Mutating a nanobody against a bacterial esterase

The target is a bacterial esterase: MPHVENDGVKIYYDSYGEGVPIVFLHPFSTNGGIWYFQTFPFAQTNHVIVIDHRGHGRSDKPATGYSIMEHADDVVAVLDALKVDRAVFVGNSIGGMIAMQLNLDHPQRVIGNLILSSGTGLGEGMPPEAGAAFQNDYIGAFGGLLEGAVSARSKRERPEILAVMKAHFSVPSNFPKHVFDAATADPNGVFAWNIKDRLSSIQAPTLVVAGEEDLATTVANNQLLADNIPGAELRVIKDVGHFYQLERPSEFNELLRGFVARVAREASLVS

The starting nanobody, numbered sequentially rather than by an antibody scheme: QVQLQESGGGLVQPGGSLRLSCAASGTKLVFRATGWYRQAPGKERELVASINFFLRTEYAESVEGRFTISRDNVKNTLYLQMNSLKPEDTAMYYCRDFNTDSWGQGTQVTVSS

A model of the two together, with the target as the first chain:
């Protein structure tokens, strides 16, 4: 099983195909499997890299160390092991945060960014009442979170999405409670990480995509990114929630294919 | 089956206040994303306020600072406190459970001018 070790933490990745590298970074509490509808189609024309974040899926699950910066360092370790110099980053939610942090720490490794349903400075941690709900029924609380994150249209037209997501992601082997507790309490983790004042330093071409019905990372959260990242565009997708890549995979793939083609051309003109 | 029942609408003078309630049955609101929508005559239904599972709230620009969404998990009830009401706030108000895409029947708010 392909792993790279970073500071004693084994990070699982999948690598497929050849061509312009694309790194897919999954949302909080999921794993690389959320990119199911992207992996095979894009591996036909690109070098596809799918990473399970620390604490998730087939990666190690240390007791601490869940800052966005540590997640970004893991991605660099994977790129170095694969001898990939630069890549297009596609990040959903926390995956978008990881991509943005990587742009700050290693701008030379970035061809472009597609930031899907993300944000910065989302909160100061887990609110006490919400934390209590998770303590009483972790699996049920996660099921509710996932259910609320999918659009009304997707629930109606594709009800199987929720069943698959709960079966694959709402299990301790994928994302144990100790990781949830450590990650949500980290002062530089998924809630508290805030680079609002540094967004202007992101120079790589960036496309920000938001679901109209996303209550986890709202249109306003994504608008802030697009307003502050130089040259960034915002696309708001009607009838879509937090998981555009699953909810409307054909539309998402068309958008991504166009973006990858554009930023690859721009990189060739510069280099 | 999730059932939502709104109450607390009525006729009020400009500058007045109302508190809308949405009692839920068939589910516990503690694990849900929920919100309030409104629909004025001849207009599309619009989101007014929402509260997600993490208790994060969002408001329409037109009501921010005047309206407050809250939830009482013991009473299993969603609230909308509406202050400094304006004639433009006149609409049918609906609560929504995003998890099951369930809607209440609505409660009328009329701000006379």
């Amino acid at each position: 099983m392909p792993h790279v070790e970073n500071d004693g933490v084994k990070i699982y990745y999948d690598s497929y195909g050849e061509g312009v590298p694309i790194v897919f970074l999954h949302p909080f509490s999921t794993n690389g499997g959320i990119w199911y509808f992207q992996t095979f189609p894009f591996a036909q024309t690109n070098h596809v890299i799918v990473i399970d974040h620390r604490g998730h899926g087939r990666s190690d699950k240390p007791a601490t160390g869940y800052s966005i910066m540590e997640h970004a360092d893991d991605v660099v370790a994977v790129l170095d092991a694969l001898k990939v110099d630069r890549a297009v980053f596609v990040g959903n939610s926390i995956g978008g945060m990881i991509a943005m942090q990587l742009n700050l720490d290693h701008p030379q490794r970035v061809i472009g960014n597609l930031i899907l349903s993300s944000g910065t400075g989302l909160g100061e941690g887990m609110p006490p009442e919400a934390g209590a709900a998770f303590q009483n029924d972790y699996i049920g609380a996660f099921g509710g979170l996932l259910e609320g994150a999918v659009s009304a249209r997707s629930k109606r037209e594709r009800p199987e999405i929720l069943a698959v997501m709960k079966a694959h992601f709402s299990v301790p082997s994928n994302f144990p409670k100790h990781v949830f507790d450590a990650a949500t309490a980290d002062p530089n983790g998924v809630f508290a990480w805030n680079i609002k004042d540094r967004l202007s330093s992101i120079q790589a071409p960036t496309l920000v995509v938001a679901g109209e019905e996303d209550l986890a990372t709202t249109v306003a959260n994504n608008q802030l990114l697009a307003d502050n990242i130089p040259g960034a565009e915002l696309r708001v997708i009607k009838d879509v929630g937090h998981f555009y890549q699953l909810e409307r995979p054909s539309e998402f793939n068309e958008l991504l294919r166009g973006f990858v083609a554009r930023v690859a051309r721009e990189a060739s003109l510069v280099s | 089956q999730v059932q939502l029942q709104e109450s607390g609408g009525g006729l009020v003078q400009p500058g007045g206040s109302l508190r809308l309630s949405c009692a839920a049955s068939g589910t516990k609101l503690v694990f849900r994303a929920t919100g309030w929508y409104r629909q004025a005559p001849g207009k599309e239904r619009e989101l007014v306020a929402s509260i997600n599972f993490f208790l994060r709230t969002e408001y329409a620009e037109s009501v921010e600072g005047r309206f407050t969404i809250s939830r009482d998990n013991v009473k299993n009830t969603l609230y909308l406190q509406m202050n400094s009401l304006k004639p433009e706030d006149t609409a049918m108000y609906y609560c929504r459970d995003f998890n099951t895409d369930s809607w209440g029947q609505g409660t009328q708010v009329t701000v006379s001018s």

All structures and binding outcomes here are computed predictions, not measurements.

Problem: Gain, loss or no change in predicted binding from F31H/F53H?

Solution: Gain, and this mutant becomes the parent sequence. In CDR1, Phe31 lies against target Ala133 and Ala141, whereas His31 meets Asp137, Gly140 and Ala141. In CDR2, His53 keeps the contact with target Leu145, trades Phe134 for Gly148 and hydrogen-bonds to the Gly144 backbone, which a phenyl ring cannot do. Binder Phe54, Leu55 and Arg56 also gain contacts. The mutations arrive together, so neither can be credited alone.

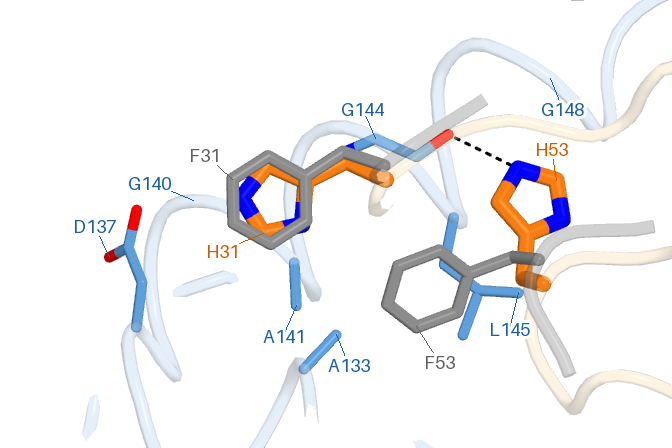
F31H/F53H near target Asp137, Ala141, Gly144 and Leu145, with old side chains gray, new ones orange and target residues blue. Each close-up shows one of several predicted models, with close polar atoms joined by dashes; a bond that most other predictions lack is treated as absent in the text.

Problem: Does N99Y raise predicted binding?

Solution: It doesn't; it lowers it sharply. Asn99 in CDR3 hydrogen-bonds to target Glu147 and the Gly144 backbone while sitting against Gly148. The mutant cannot be placed reliably, perhaps because tyrosine is too long for a site so close to the target helix.

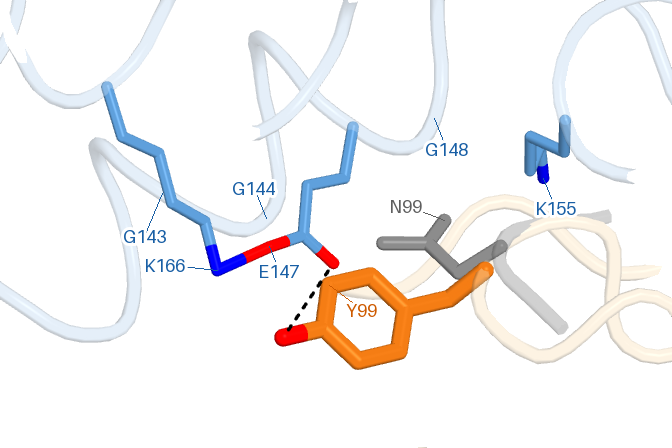
N99Y beside target Gly144, Glu147, Gly148 and Lys155.

Problem: What verdict would you give R96G for binding the target?

Solution: Unfavourable; predicted binding falls steeply. Arg96 in CDR3 forms a salt bridge with target Glu213. Glycine has no side chain to pair with that negative charge, a likely cause of the loss, although the mutant's bound structure is uncertain.

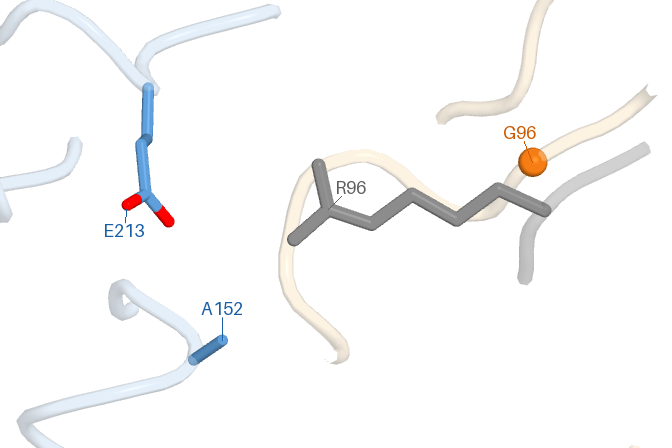
R96G with target Ala152 and Glu213.

Problem: Gain, loss or no change from N99H?

Solution: A large predicted loss, with no dependable binding arrangement. Histidine can form hydrogen bonds, but its ring probably cannot reproduce those of the binder's small Asn99 amide with target Gly144 and Glu147. Polarity alone seems insufficient here.

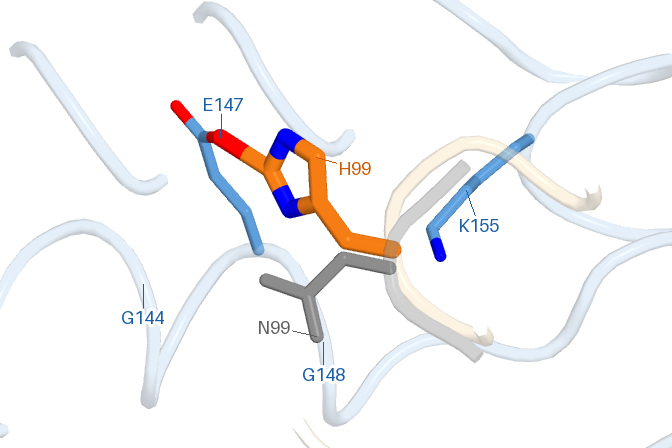
N99H beside target Gly144, Glu147, Gly148 and Lys155.

Problem: Does F98W raise predicted binding?

Solution: It does, and the mutation joins the parent sequence. Like Phe98, Trp98 in CDR3 rests on target Leu215 and bonds through its backbone to Lys155. It adds a hydrogen bond to the target's Glu213 backbone, so the indole NH plausibly explains the gain. Elsewhere, binder Glu58 gains a hydrogen bond to target Asn221, while binder Asn99 loses its backbone bond to Lys155.

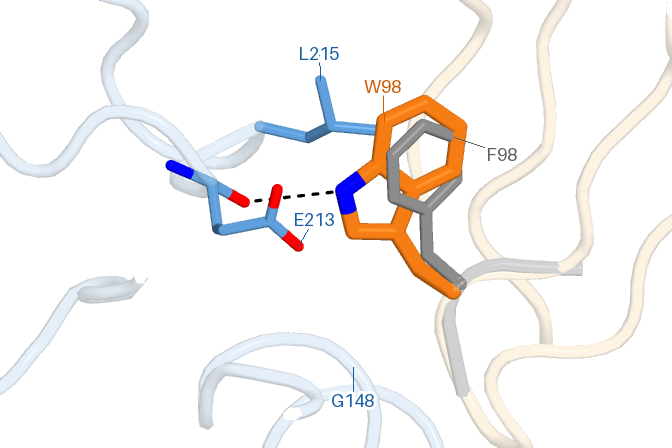
F98W with target Gly148, Glu213 and Leu215.

Problem: What is your verdict on A33L?

Solution: Unfavourable; modelled binding is far weaker. Ala33 in CDR1 only grazes target Leu215, which might suggest room to grow. The mutant has no trustworthy pose to inspect, but leucine may crowd a spot where binder Ser50 and Trp98 already meet that target residue.

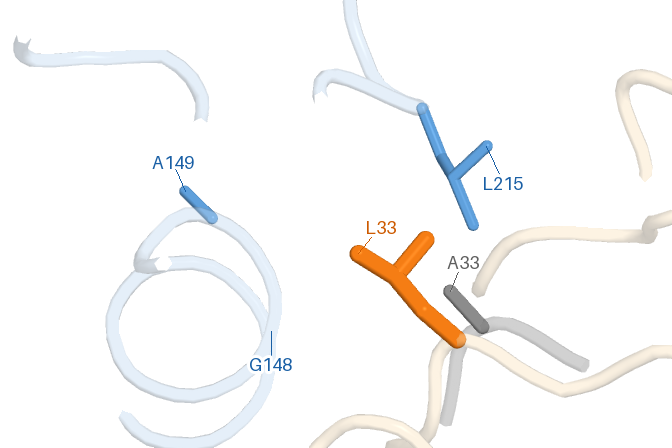
A33L near target Gly148, Ala149 and Leu215.

Problem: Gain, loss or no change from F54L?

Solution: A large loss in predicted binding. Phe54 in CDR2 nestles among target Met126, Phe134, Leu145, Phe180 and Phe191. Leucine reaches only Phe134 and Phe191, and neighbouring binder residues Asn52 and His53 lose contacts too. Filling this hydrophobic pocket may help seat the whole loop.

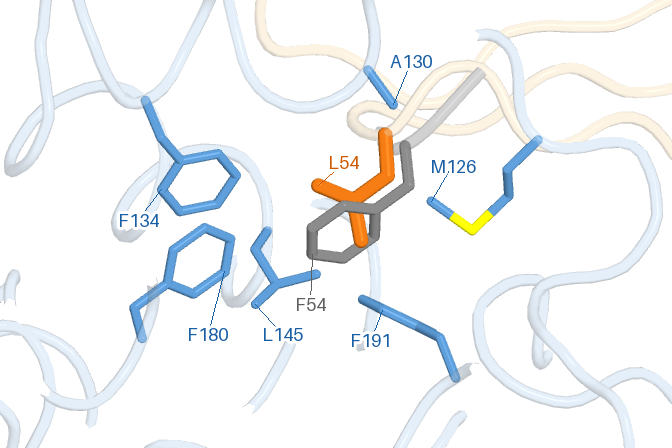
F54L among target Met126, Phe134, Leu145, Phe180 and Phe191.

Problem: Does R96T raise predicted binding?

Solution: It doesn't; it lowers it greatly. Threonine gives up the salt bridge to target Glu213 and makes no lasting contact in return, while binder Asn52, His53 and Glu58 also lose interactions. Together with the glycine mutant, this suggests that the position needs arginine's reach and charge.

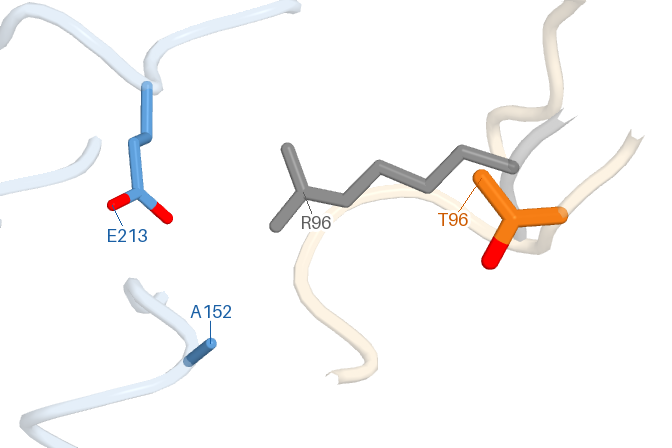
R96T with target Ala152 and Glu213.

Problem: What verdict would you give F54V?

Solution: Unfavourable; computed binding drops a long way. No convincing complex emerges, but valine is shorter even than leucine and presumably leaves much of the target pocket around Phe180 and Phe191 empty.

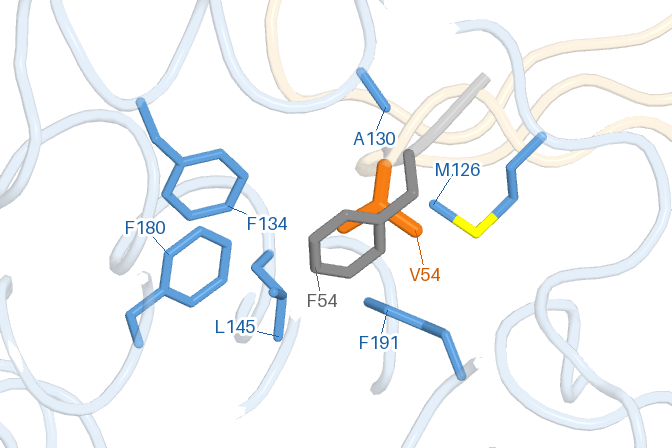
F54V among target Met126, Phe134, Leu145, Phe180 and Phe191.

Problem: Gain, loss or no change from S50T?

Solution: A predicted gain, carried into the parent sequence. Both serine and threonine at this CDR2 position touch target Leu215, and the added methyl group may fit that nonpolar side chain more snugly. Binder Val30 now meets target Ala133, and binder Asn99 recovers its backbone bond to Lys155, though the bond from binder Glu58 to target Asn221 goes.

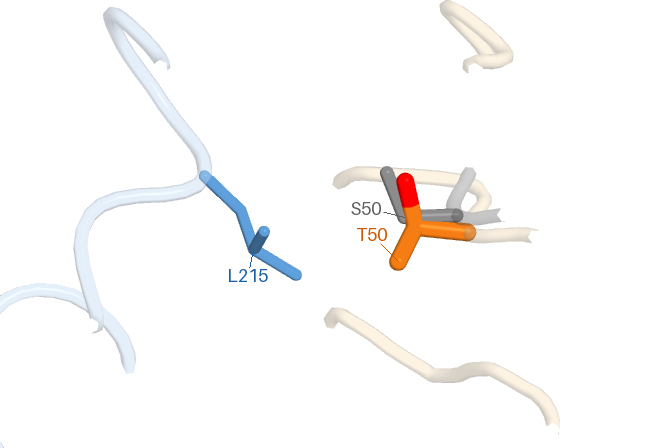
S50T next to target Leu215.

Problem: Does L55Y raise predicted binding?

Solution: It doesn't; it lowers it. Leu55 in CDR2 lies across target Pro127, Glu129 and Ala130. Tyrosine loses Glu129, and the contacts just gained by binder Val30 and Asn99 disappear. A bulky ring may sit less comfortably on this surface and nudge the nanobody aside.

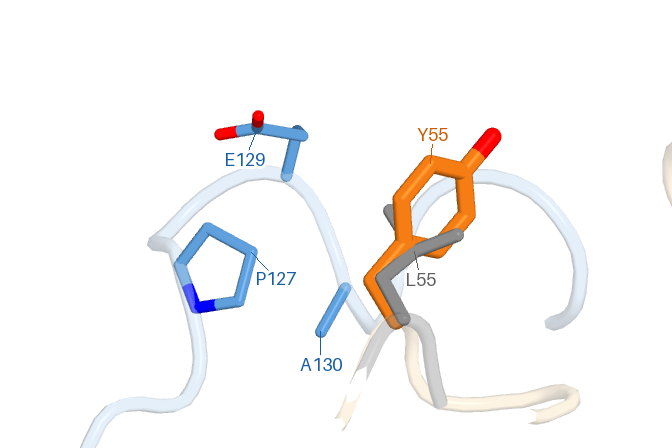
L55Y against target Pro127, Glu129 and Ala130.

Problem: How would you judge F54W for binding the target?

Solution: Neutral; predicted binding is about flat, so the parent sequence keeps Phe54. Tryptophan retains target Met126, Phe134, Phe180 and Phe191 but misses Leu145, and binder Asn99 loses its backbone bond to Lys155. The pocket appears to accept a larger aromatic ring without rewarding it.

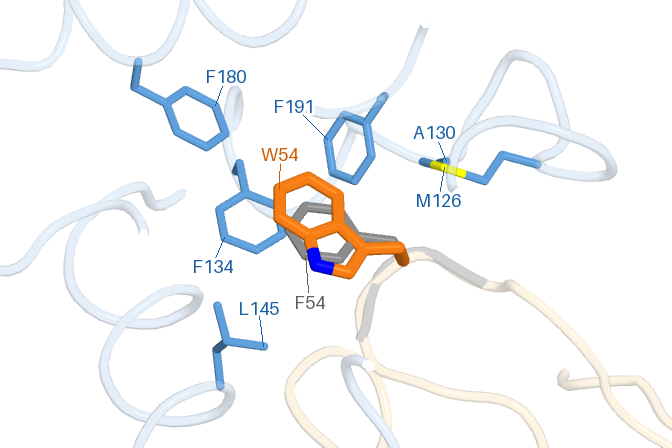
F54W among target Met126, Phe134, Leu145, Phe180 and Phe191.

Problem: Gain, loss or no change from D101F?

Solution: A predicted loss. Aspartate and phenylalanine at this CDR3 position both touch only target Ala152, and the mutant lacks the backbone bond from binder Asn99 to target Lys155. With no new partner, the hydrophobic ring is probably left facing water, where aspartate is better suited.

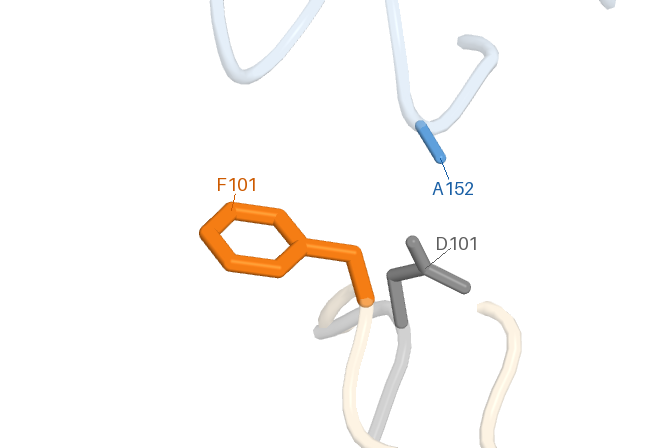
D101F next to target Ala152.

Problem: With Thr50 now in the parent sequence, does F54V raise predicted binding?

Solution: It doesn't; it again lowers it sharply. Valine touches target Met126 and Phe134 but loses Leu145, Phe180 and Phe191. Binder His53 picks up target Ala216 yet loses its bond to Gly144, and binder Val30 and His31 shed contacts as well. An underfilled pocket remains the likely cause.

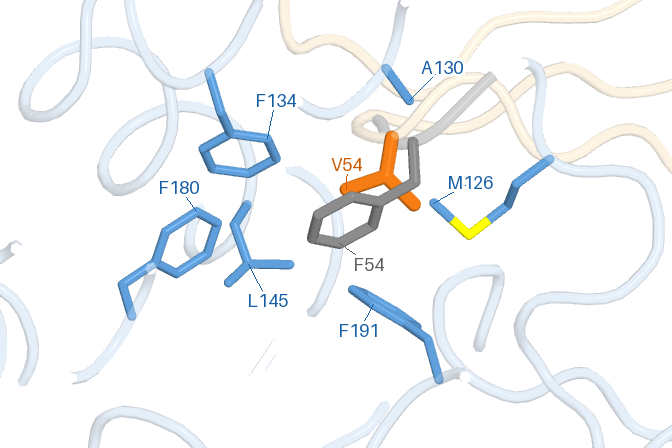
F54V with target Met126, Phe134, Leu145, Phe180 and Phe191.

Problem: What verdict would you give H31Y?

Solution: Neutral; modelled binding hardly moves, and His31 stays. Tyrosine covers the same target residues, Asp137, Gly140 and Ala141, and adds a hydrogen bond to Asp137, while binder Val30 parts from target Ala133. These changes may cancel, or the new bond may be worth little in competition with water.

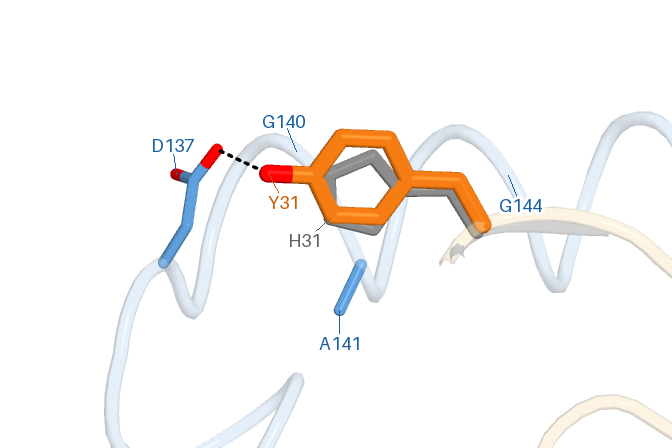
H31Y near target Asp137, Gly140 and Ala141.

Problem: Gain, loss or no change from L55W?

Solution: A loss in predicted binding. Tryptophan touches target Pro127, Glu129 and Ala130 just as leucine does, so its own contacts do not explain the result. Elsewhere, binder His31 replaces Val30 against target Ala133, and hydrogen bonds from binder Arg56 to target Asn221 and binder Asn99 to target Glu147 vanish. As with tyrosine, extra bulk may disturb the wider fit.

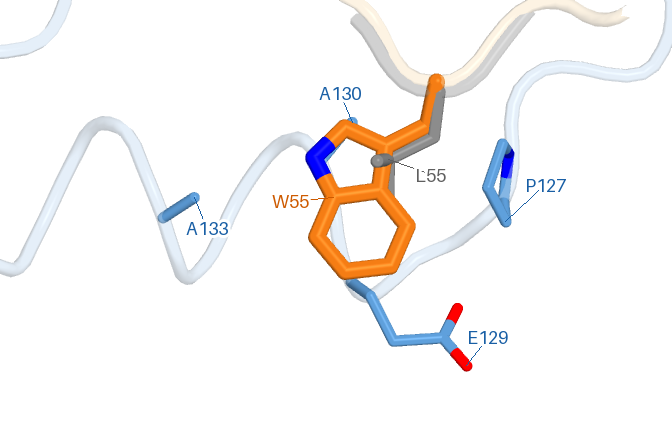
L55W against target Pro127, Glu129, Ala130 and Ala133.

The best design carries F31H/S50T/F53H/F98W and is predicted to bind far better than the starting nanobody, with moderate confidence in the modelled interface. Its sequence is: QVQLQESGGGLVQPGGSLRLSCAASGTKLVHRATGWYRQAPGKERELVATINHFLRTEYAESVEGRFTISRDNVKNTLYLQMNSLKPEDTAMYYCRDWNTDSWGQGTQVTVSS

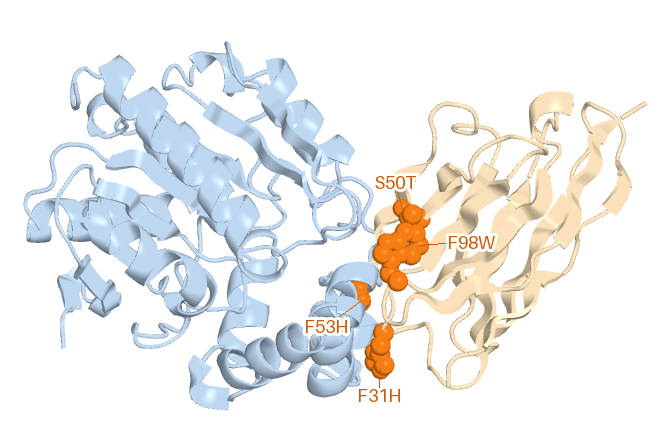
The final complex, with the target pale blue, the binder pale orange and the F31H/S50T/F53H/F98W side chains as orange spheres.

Against this esterase, the predictions favour an aromatic ring at binder position 54, filling the target pocket formed by Met126, Phe134, Leu145, Phe180 and Phe191. They also favour a long, positive Arg96 opposite target Glu213 and a compact, polar Asn99 against target Gly144 and Glu147. Around target Leu215, they prefer a small Ala33, the modest extra bulk of Thr50, and Trp98, which combines packing with a hydrogen bond. Histidines at binder positions 31 and 53 are favoured as a pair over phenylalanines, and tyrosine serves about equally at 31.

In the binder, the predictions argue against smaller aliphatic residues at 54, short uncharged ones at 96, rings at 55 or 99, leucine at 33 and phenylalanine in place of Asp101.